User: What are the target and the starting design, and how do they fit together?

Target, a dienelactone hydrolase domain-containing protein: MVGVTGFGMGGALSLAAGALLQDGVDAIAPFYGIPDEKLCNVSTIKCPVQCHFGALDDMVGFSSRKDAEKLEEKLKAGKVDYEMNIYDGAAHAFTNGIGPNYNTDSCHLALERLFTFMNKSLVE

Starting minibinder: KKFLPVEELTDTDNEGIVVVFTDDKKKGKKVLKKVKKLAKEFYGKDAKLYLVNKDDGNKVEEFR

The two are predicted to dock like this:
Amino acid sequence: MVGVTGFGMGGALSLAAGALLQDGVDAIAPFYGIPDEKLCNVSTIKCPVQCHFGALDDMVGFSSRKDAEKLEEKLKAGKVDYEMNIYDGAAHAFTNGIGPNYNTDSCHLALERLFTFMNKSLVE
Amino acid sequence: KKFLPVEELTDTDNEGIVVVFTDDKKKGKKVLKKVKKLAKEFYGKDAKLYLVNKDDGNKVEEFR
Repeated sequence: MVGVTGFGMGGALSLAAGALLQDGVDAIAPFYGIPDEKLCNVSTIKCPVQCHFGALDDMVGFSSRKDAEKLEEKLKAGKVDYEMNIYDGAAHAFTNGIGPNYNTDSCHLALERLFTFMNKSLVE
Repeated sequence: KKFLPVEELTDTDNEGIVVVFTDDKKKGKKVLKKVKKLAKEFYGKDAKLYLVNKDDGNKVEEFR
């Protein structure tokens, strides 16, 4: 079984992998990154998706709160098995431990959720 | 500490880091190879790519 996670551009790539490689990807966990809809259709993802976005993320067109809500609408429309986590007080790149936006509480919670999700999704 | 290496890989603003978790290295490497191509096609950039084998004590392997 194969799980894919990523951060920023890596988050967008994880969603794209799920949409374009389908049978090769069994679980996806994107962090603050969404691929342009012209590049792939996220509503076609067939595996579980666990999303992680900052409520204060202002990178419009990529990872803002509104972009995450639009992503959720597309996943819902495609009947994708998804979980949307939006972290109050977290901005873009909140898991980057050397960056200006590092948020210790949100990062810790998101990584715990990631590990639980991957352990559940990739065991069976 | 099955997935702790993911925390240690966030040494930049996380741009372009992708991690594959798998019990099947062949399948995981196929996915990473295609992700590498997608990074170039979508963003014109190299991705930082890693493989984690959950069956072998969660060893982290950089994929080139």

Reply: All structures and binding outcomes here come from computation rather than experiment. The binder's first strand pairs with a target strand, joining binder Ile17, Val19 and Phe21 to target Phe7, Thr5 and Gly3 through backbone hydrogen bonds. Its first helix covers a hydrophobic target patch around Leu13, Leu20 and Leu21, and its N-terminal loop rests on target Phe115.

User: Gain, loss or no change from Phe3Met in the binder?

Reply: No change is predicted. The phenylalanine lies against target Phe115 and Asn119, while methionine finds no stable partner. Binder Thr10 picks up target Thr95, which may compensate.

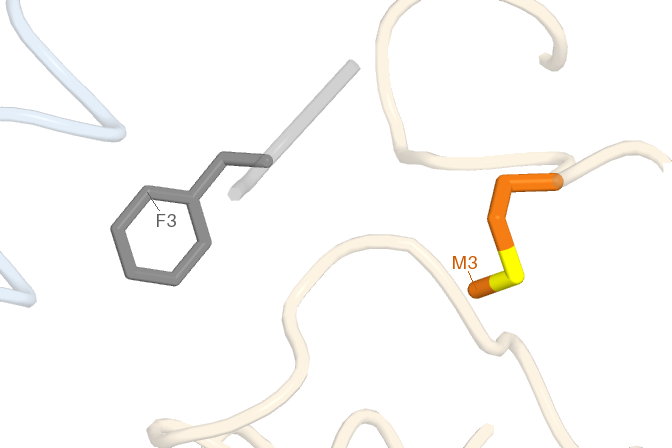
Phe3Met, with the old binder overlaid on the new pose, the old side chain gray and the new orange; target residues, blue in close-ups, are too distant to appear. Only one of the repeated predictions is pictured each time, with dashes for its possible hydrogen bonds; the text goes by what most predictions agree on, which may be fewer bonds.

User: Could you say whether Val18Phe is favorable?

Reply: It is predicted to be neutral. This strand position trades target Gly10 for Val4 and Ser14, keeping Leu13. The bulkier ring fits, but the binder helix loses touch with target Ala12 and Ala16.

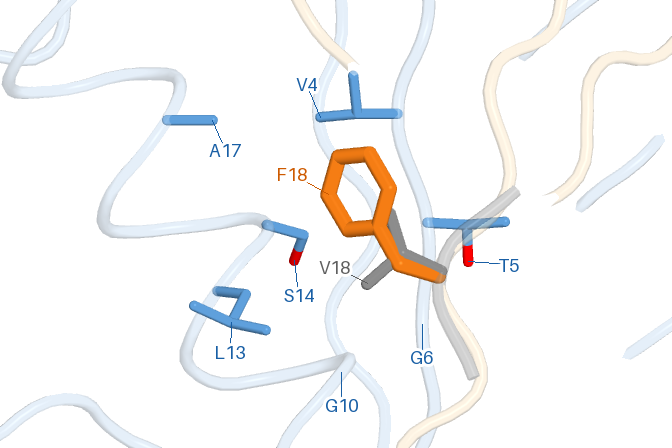
Val18Phe beside target Val4, Gly10, Leu13 and Ser14.

User: Tell me whether Tyr43Asp affects binding.

Reply: It doesn't appear to, in the predictions. The helix tyrosine covers target Met9, Ala12 and Leu13; the short, charged aspartate reaches only Met9. New contacts between the binder's N-terminus and target Asn119 may offset that.

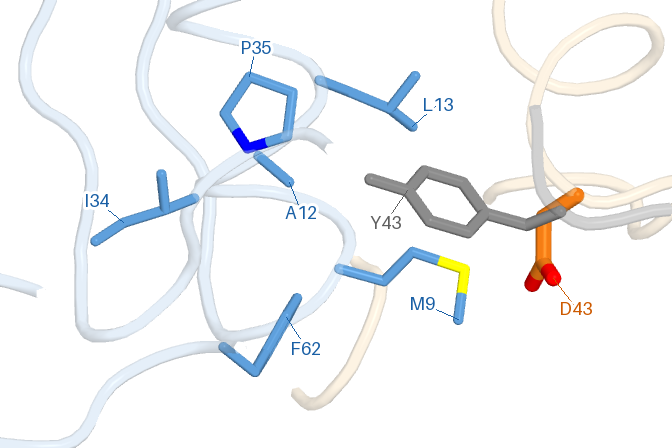
Tyr43Asp with target Met9, Ala12 and Leu13.

User: Would Asp46Gln hurt?

Reply: No real effect is expected. The loop aspartate only grazes target Met9 and glutamine makes no lasting contact, so removing this charge probably matters little.

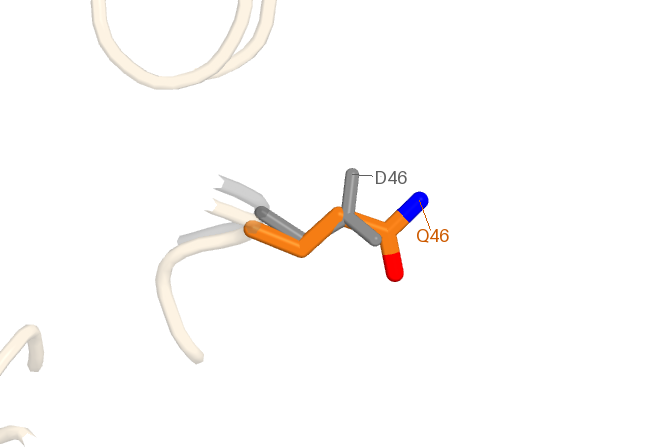
Asp46Gln, with no target residue near enough to draw.

User: Gain, loss or no change from Thr10Ser + Phe42His?

Reply: No predicted change. Loop residue 10 goes from brushing target residues 95–98 to a backbone hydrogen bond with Gly97. On the binder helix, the more polar histidine keeps target Leu39 but loses Ala16.

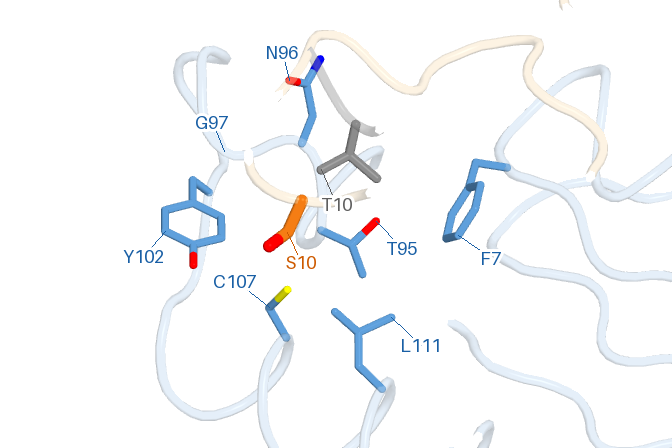
Thr10Ser near target Thr95, Asn96 and Gly97.

User: Is Phe21Lys + Phe42Val favorable?

Reply: Neither favorable nor harmful, as modelled. Lysine leaves target Thr5 and Met118 for Leu122, and the smaller valine retains only Leu39. The backbone bond to target Gly3 survives, which may explain why losing the ring at 21 is tolerated.

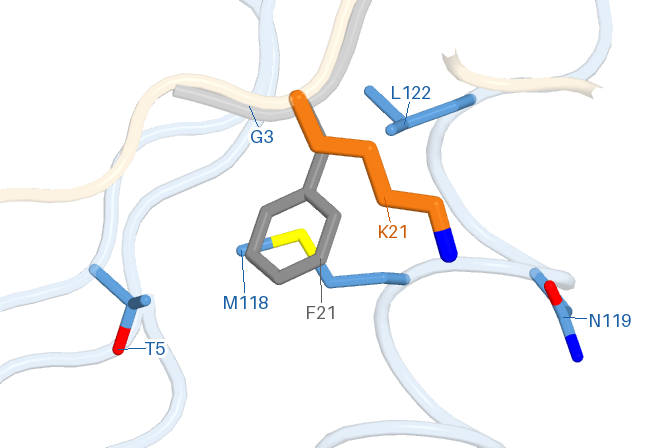
Phe21Lys with target Gly3, Thr5, Met118 and Leu122.

User: Tell me whether Val19Ala + Phe21Trp affects binding.

Reply: Predicted binding stays about level. Both positions keep their strand pairing. The broad tryptophan gives up target Thr5, keeps Met118 and adds Gly3, Leu114, Phe115 and Leu122, but the binder helix again loses target Ala12 and Ala16.

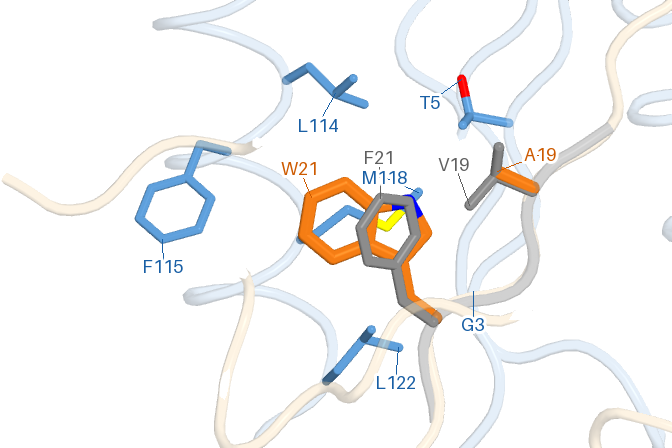
Phe21Trp + Val19Ala among target Thr5, Leu114, Phe115 and Met118.

User: Would Val31Ile + Asp46Ala hurt?

Reply: Probably not; the prediction hardly moves. On the helix, isoleucine keeps valine's hydrophobic partners, target Val2, Leu21 and Val25, and adds Gly24. Alanine, like aspartate, only skims target Met9.

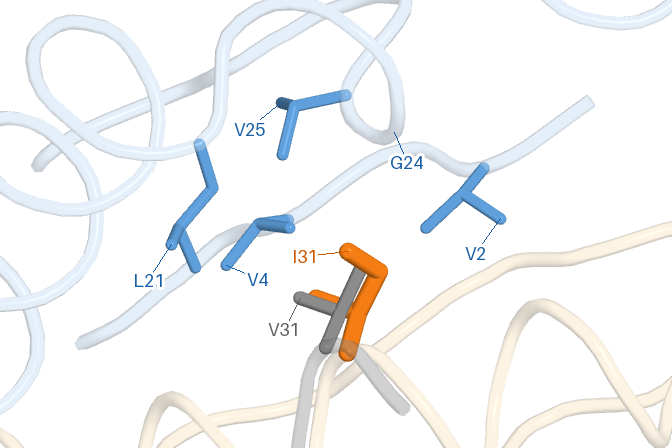
Val31Ile against target Val2, Leu21, Gly24 and Val25.

User: Gain, loss or no change from Asp13Glu?

Reply: No change is computed. The longer side chain turns a glancing contact with target Asn96 into a hydrogen bond. Such loop bonds may earn little because water competes for them.

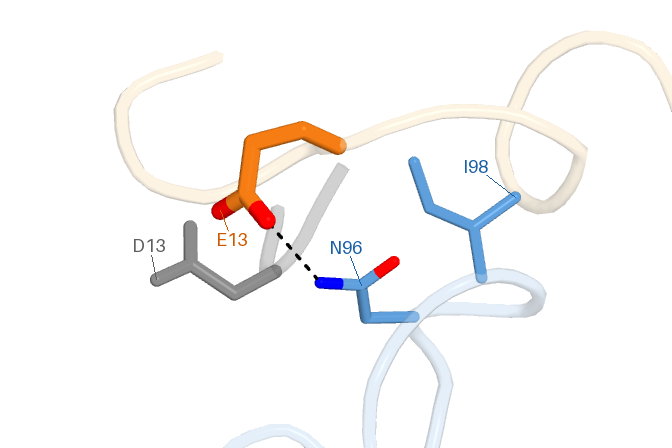
Asp13Glu near target Asn96 and Ile98, with the old binder overlaid on the new pose.

User: Could you say whether Val18Leu + Asp23Tyr is favorable?

Reply: The pair is predicted to be neutral. Leucine reaches target Val4, Leu13 and Ser14, as phenylalanine does. Just past the strand, tyrosine trades aspartate's hydrogen bond to the target Met1 backbone for packing on Leu122, Val123 and Glu124. Binder Asp55 also comes near target Glu124, a possible repulsion.

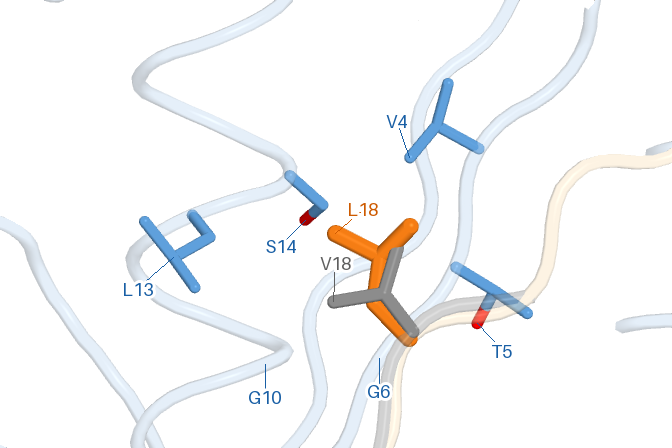
Val18Leu beside target Val4, Leu13 and Ser14.

User: Tell me whether Asp13Asn + Val20Leu affects binding.

Reply: It isn't predicted to. Asparagine hydrogen-bonds to target Asn96 and touches Ile98, while the longer leucine on the strand adds target Val2 to Val4. The starting design remains the current lead.

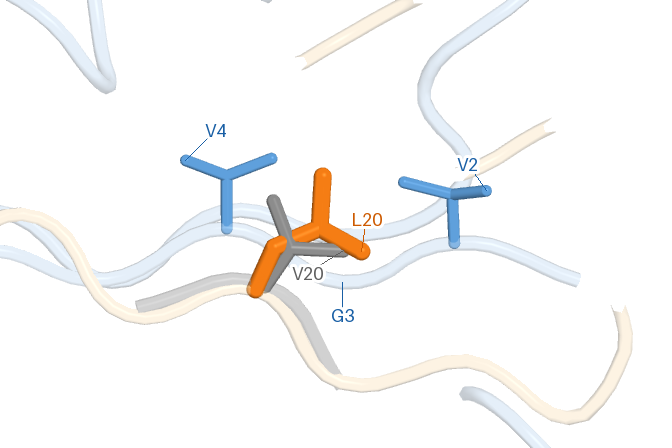
Val20Leu alongside target Val2, Gly3 and Val4.

User: Would Leu4Lys + Leu38Tyr hurt?

Reply: No, it is predicted to help, and this candidate becomes the current lead. Loop residue 4 barely meets target Phe115 either way. Helix residue 38 shifts from target Ala16 and Leu20 to Leu20 and Leu21, a surface that plausibly suits a flat ring. Binder Lys2 and Phe3 also gain packing and a backbone hydrogen bond, respectively, with target Asn119. Since the mutations come together, neither can take the credit alone.

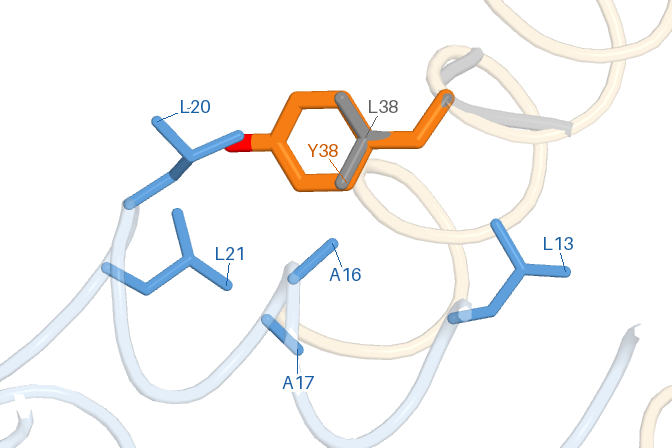
Leu38Tyr with target Ala16, Leu20 and Leu21.

User: Gain, loss or no change from Val35Ile?

Reply: No predicted change from the new lead. This helix position keeps target Leu13 and extends to Val4 and Ala17, suggesting room for an extra carbon but little reward.

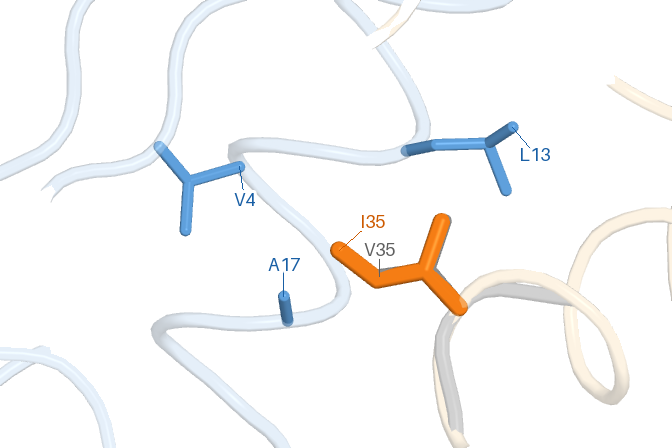
Val35Ile facing target Val4, Leu13 and Ala17.

User: Is Asn14Met + Val35Met favorable?

Reply: No, it is predicted to be unfavorable. In the current lead, loop residue Asn14 hydrogen-bonds to target Thr95 and its backbone. Methionine still touches target Phe7 and lies against Thr95 and Asn96, but loses those bonds. Binder Met35 adds target Ala17 to Leu13, while the N-terminus releases target Asn119 and Leu122. The lost hydrogen bonds are a plausible cause, though neither mutation is tested alone.

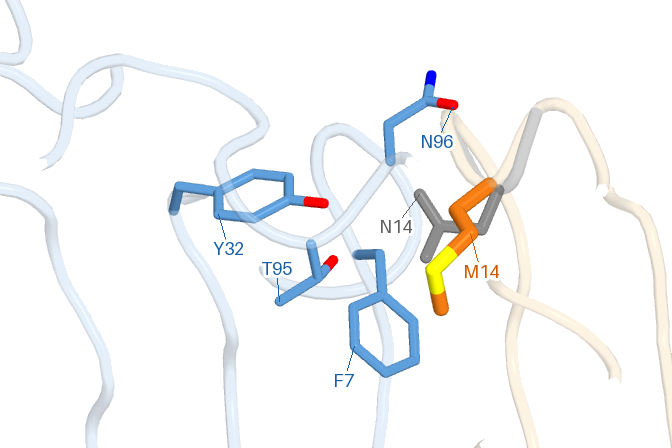
Asn14Met among target Phe7, Tyr32, Thr95 and Asn96.

User: Tell me whether Ile17Met affects binding.

Reply: It seems to: predicted binding improves, making this the current lead. Both residues pair through the backbone with target Phe7 and lie against it, so their own contacts don't explain the gain. Binder Glu15 gains a hydrogen bond to the target Met9 backbone; perhaps the unbranched methionine lets the neighboring loop settle.

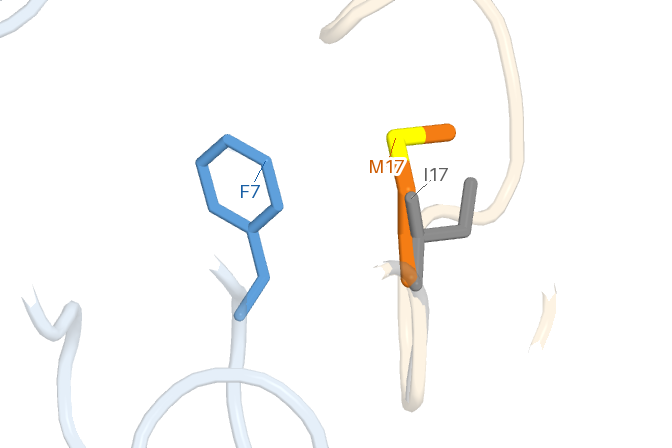
Ile17Met against target Phe7.

User: Would Asp23Glu hurt?

Reply: Likely no real effect on predicted binding. Aspartate hydrogen-bonds to the target Met1 backbone but sits near the similarly charged Glu124. Glutamate loses both interactions, which may cancel, and only brushes target Met1 and Leu122. The lead stays.

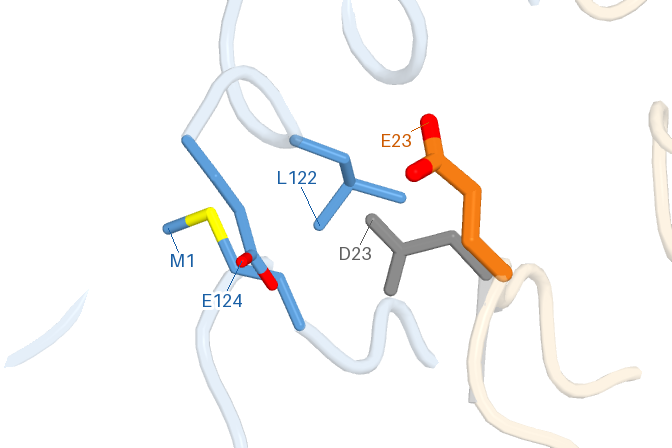
Asp23Glu near target Met1, Leu122 and Glu124.

User: Which design is best overall?

Reply: The one carrying Leu4Lys + Ile17Met + Leu38Tyr. Its predicted binding is far better than the starting design's, with a confidently modelled interface.

Final sequence: KKFKPVEELTDTDNEGMVVVFTDDKKKGKKVLKKVKKYAKEFYGKDAKLYLVNKDDGNKVEEFR

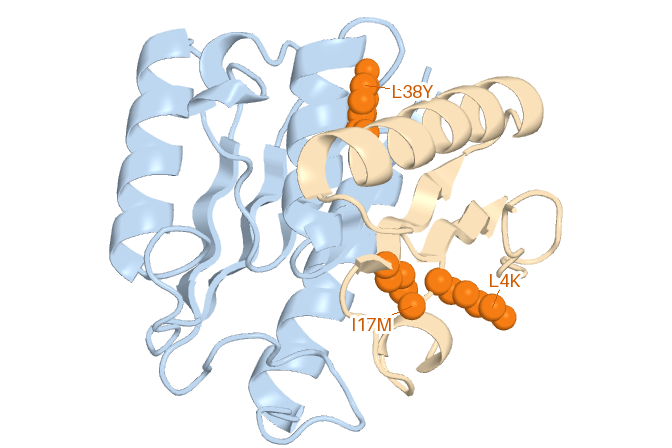
The final complex, target pale blue and binder pale orange, with side chains that differ from the start as orange spheres.

User: What does this target want from a binder?

Reply: The predictions favor a strand, binder residues 16–21, paired with target Gly3, Thr5 and Phe7, with methionine preferred over isoleucine at 17. Positions 18 and 20 accept larger hydrophobic side chains without benefit, and 21 tolerates varied chemistry.

On the binder helix, they favor modest hydrophobic residues at 31 and 35 and, together with Lys4, tyrosine at 38 over target Leu20 and Leu21. In the binder loops, the best model has Phe3 against target Phe115 and Asn119, and polar Asn14 bonded to target Thr95.

The combination to avoid is methionine at both 14 and 35. Changes tried at 13, 23, 42, 43 and 46 make little predicted difference, and added contacts alone often bring no computed gain.